# Shaping a minibinder for ribosomal protein bS6

Our target is bS6, a protein of the small subunit of the bacterial ribosome. The site we are looking at is a face formed by its strands, where hydrophobic side chains lie among charged and polar ones, together with the neighboring loops.

Here is the target: MRTYETVVILHPDLIGDELTAQIDKLKGYLEGEQAEILNIDNWGSRKLAYLVRKQPRGTFVLYIYQAPAAAIAEFERRLRIEDSVLKFQTVQLEKGYQAPAEPVAEESEEETASPVAETETAEGEATA

And here is our starting minibinder, 64 residues long: SGEEEREIMRGFRRVVQLAENMGMSEELIEEYLERMGFSPNKIRRIMRKFRAYMEYKRRLEAQQ

In silico complex, binder last:
Amino acid sequence: MRTYETVVILHPDLIGDELTAQIDKLKGYLEGEQAEILNIDNWGSRKLAYLVRKQPRGTFVLYIYQAPAAAIAEFERRLRIEDSVLKFQTVQLEKGYQAPAEPVAEESEEETASPVAETETAEGEATA
Amino acid sequence: SGEEEREIMRGFRRVVQLAENMGMSEELIEEYLERMGFSPNKIRRIMRKFRAYMEYKRRLEAQQ
């Protein structure tokens, strides 16, 4: 079992309940392949840096899950036949994944007051 | 530190991949790094490398 991230771009016309249903459908594909879902992150409709299948926007949904390597081929096969999926890419997360403290169905603002990293030399600033 | 530099390079490679293969804008890439747990300082360092890479690519194309 390894940790993977699949980034999916859904057609921008898919909104509301239809979007939720498609997100759940793809989740079901992963669960059917013995995947354990760690997080699903719906980022909403976003402008693309270039056209993808003639669309200037797409809805980005990130699936982070643990699964056997064999599950990836079947999941991606199903993604290829989904009409609403404009593009997708899977990568393995080599260092694993730490789920957010509160993965949410509701919209909570997860802004932690993280301290700056360090105090040593980095005090100045990193140069651009 | 060597470990921090490896993390920065790993983040850099991933964001180049997201930009080139998934069409993510620079703004979305910064949000991705935030969601993946990178500190603001690491995000700045990654984005600096990313912008330099994009400039290098642009120059290569201008030489063609």
């Amino acid at each position: 079992m390894r940790t993977y991230e699949t980034v999916v771009i859904l057609h921008p016309d898919l909104i509301g309940d239809e979007l939720t249903a498609q997100i759940d459908k793809l989740k079901g594909y992963l669960e059917g392949e013995q995947a354990e879902i760690l997080n699903i992150d719906n980022w909403g409709s976003r402008k693309l840096a270039y056209l993808v299948r003639k669309q200037p926007r797409g809805t980005f949904v990130l699936y982070i899950y643990q699964a056997p390597a064999a599950a990836i081929a079947e999941f991606e096969r199903r993604l290829r036949i989904e009409d609403s999926v404009l593009k997708f890419q899977t990568v393995q997360l080599e260092k694993g994944y730490q789920a957010p403290a509160e993965p949410v169905a509701e919209e909570s603002e997860e802004e932690t007051a993280s301290p700056v990293a360090e105090t040593e030399t980095a005090e100045g600033e990193a140069t651009a | 530190s060597g470990e921090e530099e490896r993390e920065i390079m790993r983040g850099f490679r991933r964001v180049v991949q997201l930009a080139e293969n998934m069409g993510m804008s620079e703004e979305l890439i910064e949000e991705y790094l935030e969601r993946m747990g990178f500190s603001p300082n690491k995000i700045r360092r990654i984005m600096r490398k990313f912008r330099a890479y994009m400039e290098y690519k642009r120059r290569l194309e201008a030489q063609q």

Every structure we discuss is predicted, and the binding verdicts are computed from those models rather than measured. Each candidate adds substitutions to the working design, meaning the best so far, and is compared with it. Substitutions always belong to the binder, and they carry forward only when the candidate becomes the working design.

## The two contact helices and the loop between them

We begin with R10K and M22L in helix 1, L28D in helix 2 and R48Y in helix 3. Expected binding is about the same, so we keep the starting design. L22 fills methionine's place against the target's V7, I9, K87, F88 and Q89. D28 gives up the target's W43 and F60 but forms a salt bridge with its R46, perhaps an even trade. K10 loses the target's K95, and Y48 makes no lasting contact.

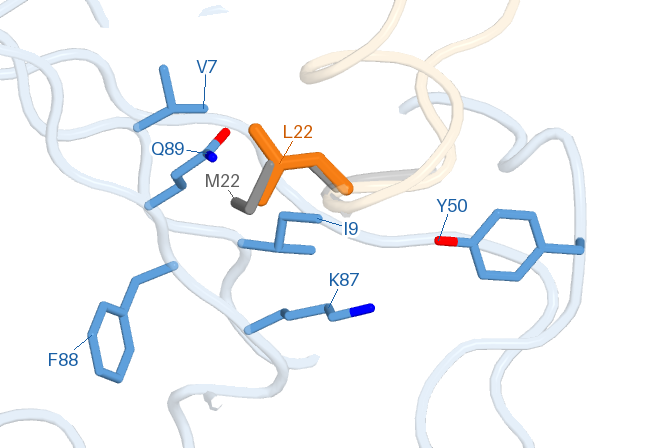
M22L, with the old side chain in gray, the new in orange, and target residues including V7, I9 and F88 in blue. Only one of the repeated predictions is pictured each time, with dashes for its possible hydrogen bonds; a bond that most other predictions lack is treated as absent in the text.

Next come Y32N in helix 2 and R44M in helix 3. This candidate is expected to be a much weaker binder. Tyrosine 32 hydrogen-bonds to the target's E5 and lies against its E5, W43 and L62. Asparagine keeps the hydrogen bond but packs only against W43. Since position 44 has no stable contact, the missing ring is the likelier cause.

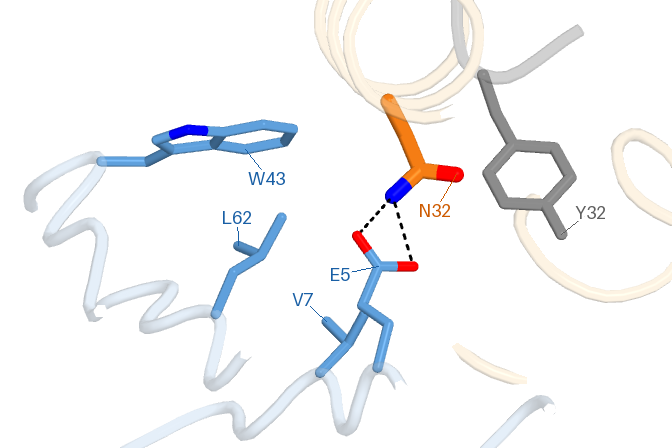
Y32N beside the target's E5, V7, W43 and L62.

What about Y32H, together with S25E in the loop? The prediction is a weaker binder. Histidine also keeps the hydrogen bond and the contact with target W43, while losing the packing against E5 and L62. The binder's E25 gains contact along target residues K47 to A49, but the pair still falls short.

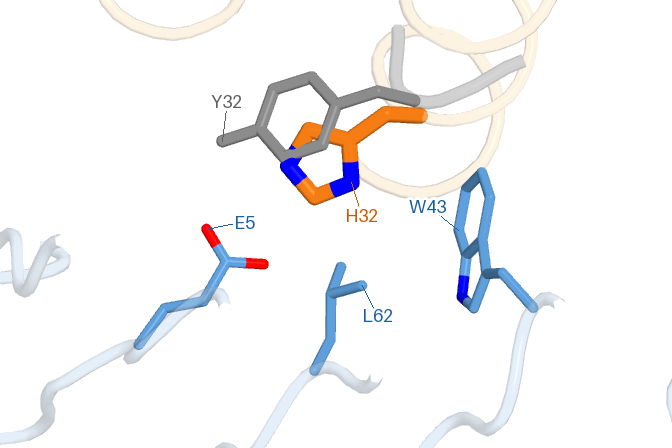
Y32H with the target's E5, W43 and L62.

Now take S25T alone. We get an expected stronger binder, and it becomes the working design. Serine only grazes the target's K47 and A49, whereas threonine settles against A49. Its extra methyl group plausibly gives that small hydrophobic side chain a better surface to meet.

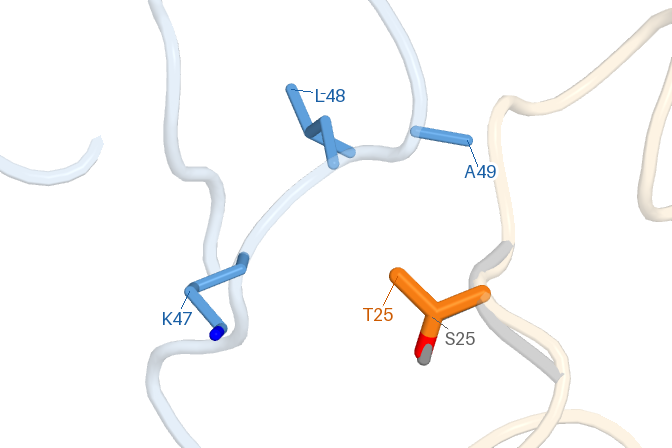
S25T next to the target's K47, L48 and A49.

With T25 in place, we try L18R in helix 1 and Y32K. The result is expected to bind much more weakly. Both new side chains form salt bridges with target E5, and R18 also reaches the target's V7, Q89 and V91, where leucine only brushed V7. But the binder shifts, its R14 loses hold of Q89 and V91, and position 32 loses target L62. New polar contacts apparently fail to repay those displaced.

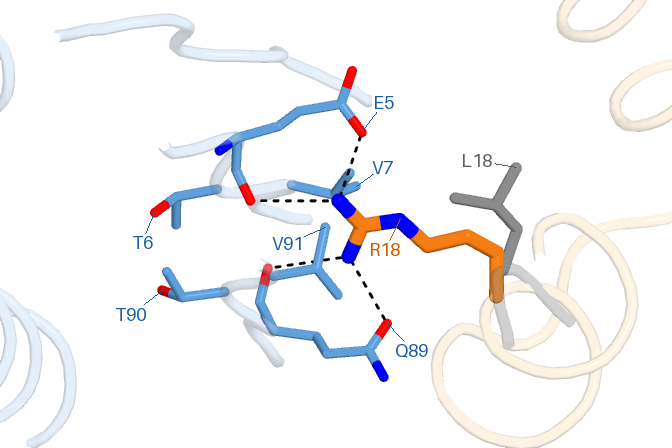
L18R among the target's E5, V7, Q89 and V91.

The next candidate pairs M22I with E31W in helix 2, and it is predicted to be a far weaker binder. Isoleucine, branched close to the backbone, picks up the target's F60 but loses its V7 and K87. Tryptophan leans on target W43 at the price of the salt bridge to R46. Either loss could matter, and we cannot separate them.

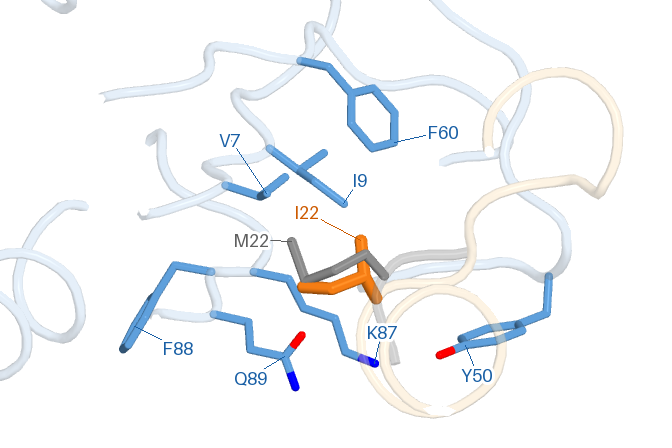
M22I with target residues including V7, I9, F60 and K87.

Here we have R10P, L18W and A19G in helix 1, plus E31Q. A much weaker binder is expected. W18 covers the target's V7, Q89 and V91, but the pose moves and the binder's R14 loses all its partners, much as it did alongside R18. Q31 reduces the salt bridge with target R46 to a hydrogen bond. Proline and glycine may also destabilize the helix.

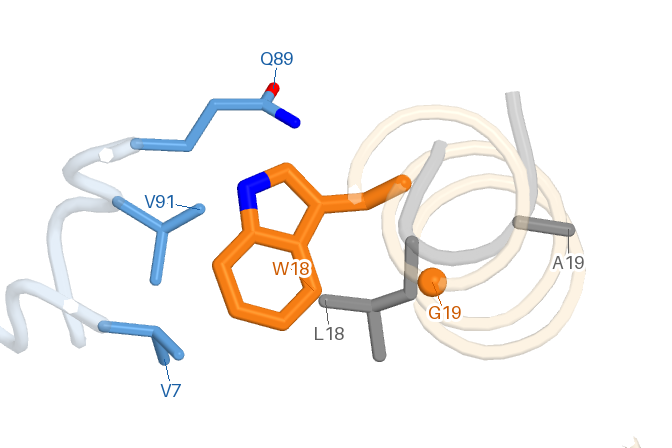
L18W and A19G near the target's V7, Q89 and V91.

Back in the loop, the single substitution T25D gives an expected weaker binder, so threonine stays. Aspartate makes only glancing contact with target A49. A short, charged side chain probably offers less to that nonpolar spot than threonine's methyl group does.

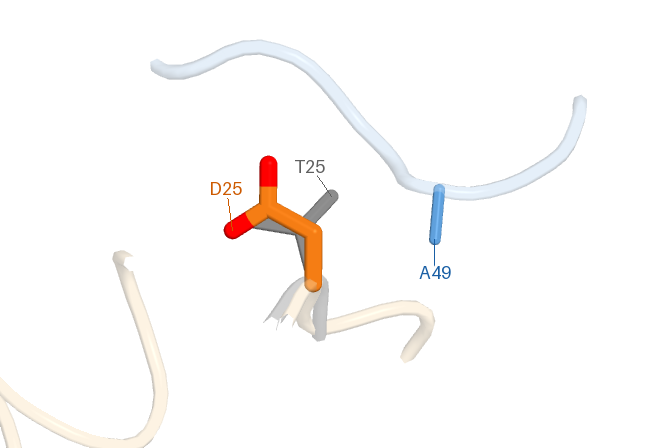
T25D beside the target's A49.

## The end of helix 1 and the target's Y50 loop

Consider R14F, N21Y, G23F and R35L together. They are expected to make a far weaker binder. F23 spreads over the target's Y50, L51, V52 and K87, and Y21 meets its Q89. However, replacing the arginines removes salt bridges to the target's E5 and D41. The binder also moves, and its E20 and T25 lose their contacts with the target loop. The added aromatic surface seems not to compensate.

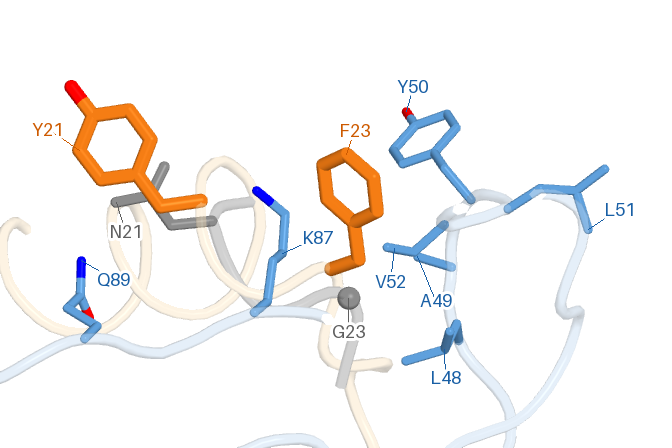
G23F and N21Y with the target's L48 to V52, K87 and Q89.

Now we combine E20L, N21D, G23A and R35I. This one is expected to be a stronger binder, and all four substitutions enter the working design. A23 preserves glycine's backbone hydrogen bond to target A49 and adds packing against L48 and Y50. D21 keeps a backbone hydrogen bond with target K87 and gains bonds to Y50 and Q89. L20 retains the backbone bond to target Y50, while I35 stays on target W43 but loses the D41 salt bridge. A closer fit around positions 21 and 23 is a reasonable explanation, though neither change is tested alone.

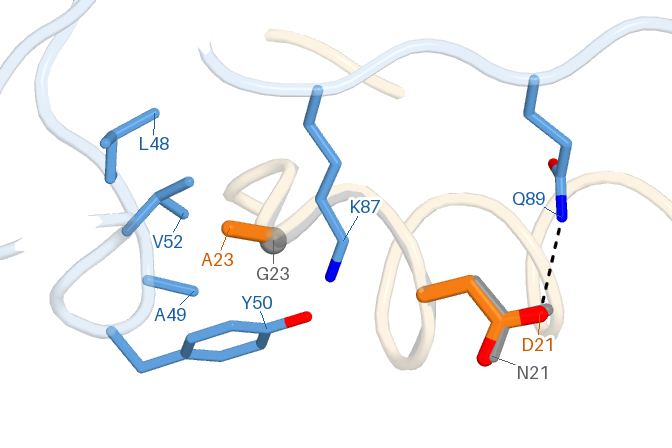
G23A and N21D with target residues including L48, A49, Y50, K87 and Q89.

## The strand face around the target's E5 and Q89

Our next substitutions are R14Y in helix 1 and M36I in helix 2. Predicted binding is much weaker. Arginine 14 forms a salt bridge with target E5, hydrogen-bonds to Q89 and rests on V91. Tyrosine merely skims V91, in a shifted pose. Meanwhile, position 36 exchanges the target's hydrophobic I64 and L93 for its charged E5, probably a poorer partner.

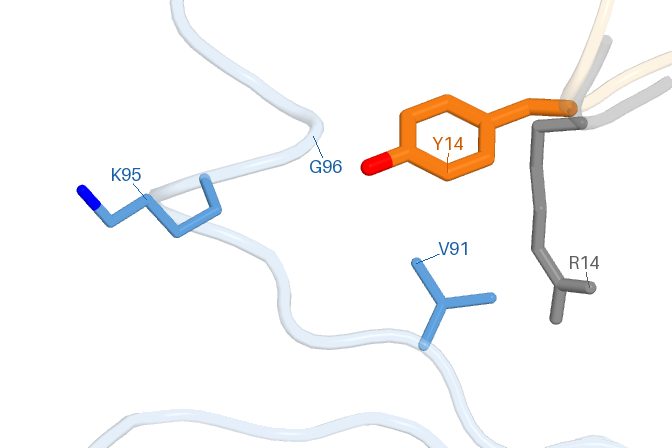
R14Y near the target's V91, K95 and G96.

Then come L20I, M22F, Y32R and the loop substitution F38H. We expect a far weaker binder. No reliable pose emerges, so there are no new contacts to explain the result. We can say only that two well-connected binder residues, M22 and Y32, are replaced at once.

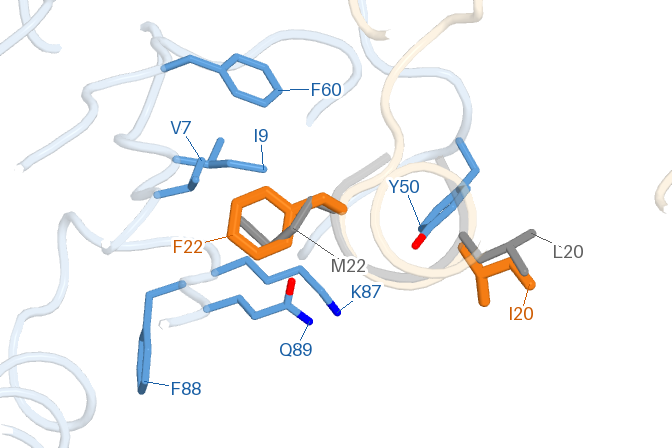
M22F and L20I with target residues including V7, I9, Y50 and F88.

Suppose we lengthen one side chain by a carbon, with D21E. The candidate is expected to be neither a stronger nor a weaker binder, and D21 stays. Glutamate makes the same hydrogen bonds with the target's Y50, K87 and Q89, which suggests that either length fits.

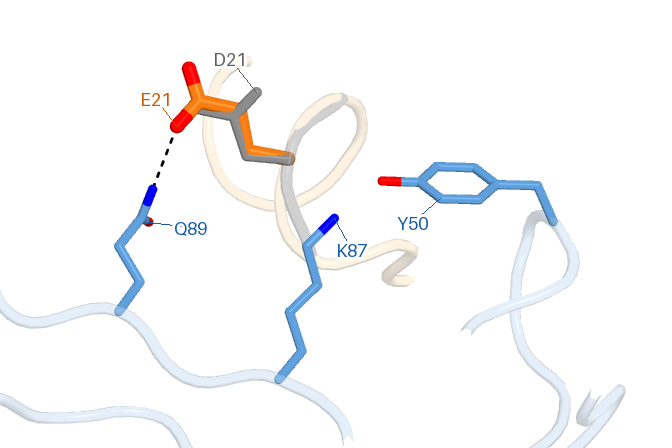
D21E beside the target's Y50, K87 and Q89.

Now R14F appears by itself, and the expectation is a weaker binder. Phenylalanine can reproduce neither the salt bridge to target E5 nor the hydrogen bond to Q89, and it hardly reaches V91. The pose changes, and the binder's D21 loses its own bond to Q89. Because this substitution stands alone, we can assign the predicted cost to replacing the arginine.

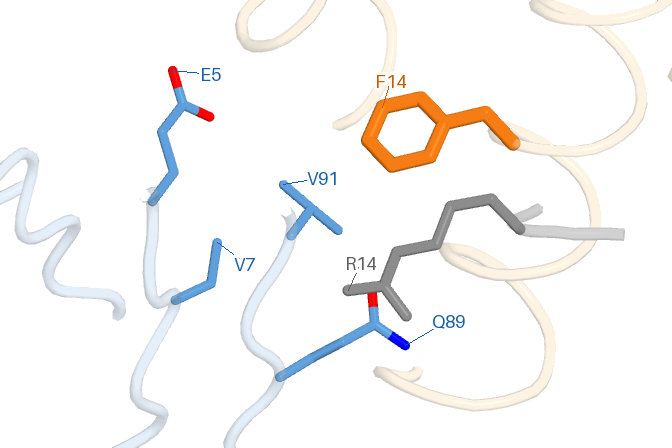
R14F with the target's E5, V7, Q89 and V91.

Pairing R14G with Y32V yields what is predicted to be a much weaker binder. Glycine makes no lasting contact, and valine keeps only target W43. The target's E5 thus loses partners from both helices, a likely reason for so large a drop.

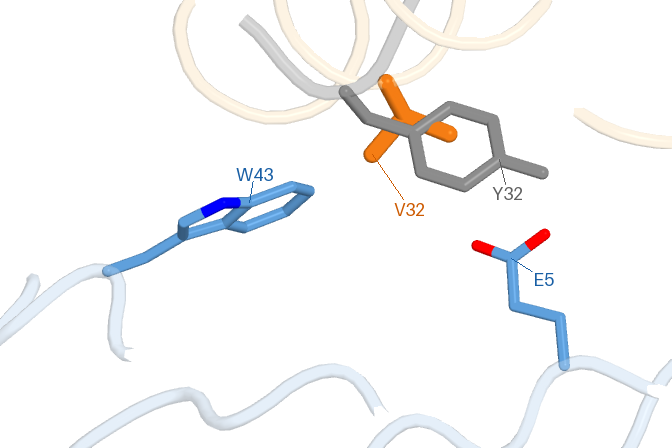
Y32V beside the target's E5 and W43.

## Helix 2 and the binder's outer positions

In helix 2 we now make I29V and I35R. A stronger binder is expected, and both substitutions carry forward. Position 29 has no stable target contact with either side chain. Arginine, the original residue at 35, keeps target W43 and restores the salt bridge to D41, despite lying near the target's positive R46. That bridge is the most direct explanation, although the pose also adjusts and the binder's Q17, A23 and E31 gain contacts. Notice the implication: R35I may have been a liability inside an otherwise helpful group.

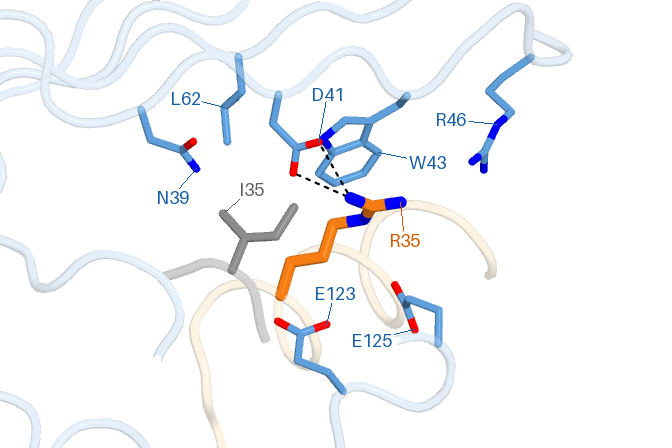
I35R with target residues including D41, W43 and R46.

Take E7I, Q17T, L28M and Y32F. Together they are expected to give a much weaker binder. M28 keeps leucine's partners, position 7 stays out of contact, and T17 loses target Q89. Phenylalanine, lacking tyrosine's hydroxyl, holds target W43 but loses E5 and L62. The binder shifts, and its D21 and A23 lose hydrogen bonds as well. This suggests that a ring alone is not enough at 32, though the other substitutions may contribute.

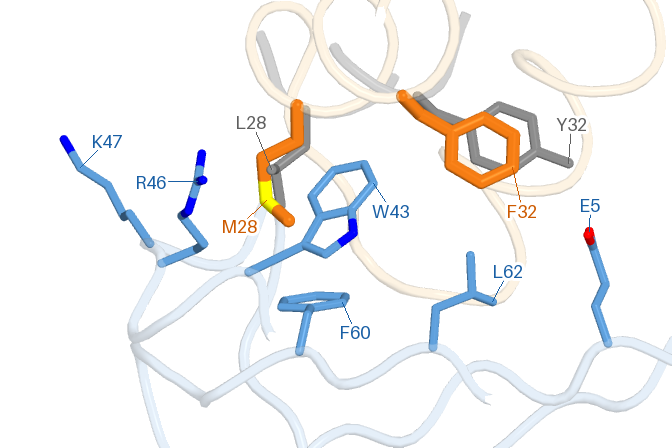
L28M and Y32F with target residues including E5, W43, F60 and L62.

We turn to E3W in helix 1 and K42R in helix 3. Expected binding is essentially unchanged, and the working design stays. The pose shifts, but neither position holds a contact with the target before or after, consistent with the lack of effect.

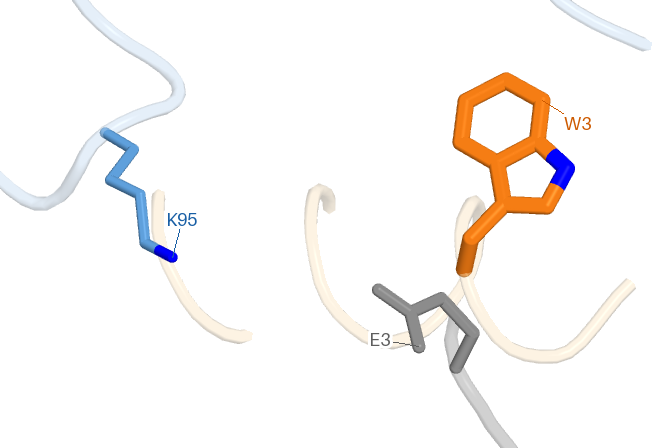
E3W with the target's K95.

## The whole interface

The best design is the candidate that introduced I29V and I35R, and it is expected to be a far stronger binder than the start, with a confidently modelled interface. It carries E20L, N21D, G23A, S25T and I29V, while position 35 has returned to arginine.

Here is its sequence: SGEEEREIMRGFRRVVQLALDMAMTEELVEEYLERMGFSPNKIRRIMRKFRAYMEYKRRLEAQQ

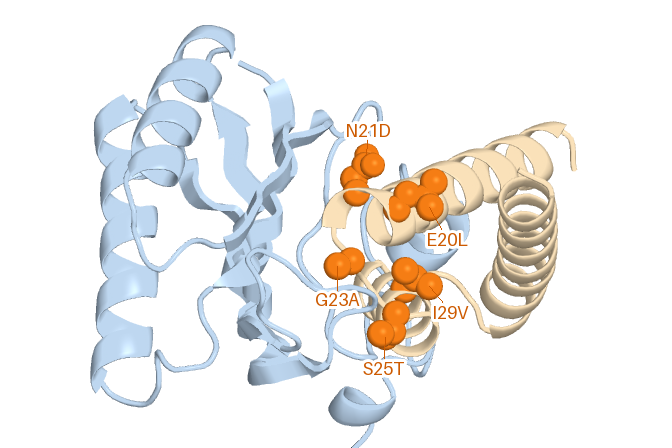
The final complex, with the target in pale blue, the binder in pale orange, and side chains that differ from the start as orange spheres.

So what does bS6 want from a binder? The predictions favor a hydrophobic center with precisely placed polar partners around it. In the center, the binder's M22 lies on the target's V7, I9 and F88, where leucine also appears to fit, and the binder's M24 and L28 cover target W43 and F60. Around them, the models prefer arginine at 14 for the target's E5 and Q89, and tyrosine at 32 to combine a hydrogen bond to E5 with broad packing. Every candidate replacing that tyrosine is predicted to be weaker, although each carries other substitutions too. Glutamate at 31 and arginine at 35 complement the target's R46 and D41.

Along the target's L48 to Y50 loop and the nearby strand, the favored side chains are modest: an acidic residue at 21, alanine at 23 and threonine at 25, with the backbone hydrogen bonds intact. The predictions argue against aromatic residues at 14 and aspartate at 25 and, less directly, against large residues at 18 that may displace R14. Above all, they favor adding contact at the rim while leaving the network around the target's E5 and Q89 undisturbed.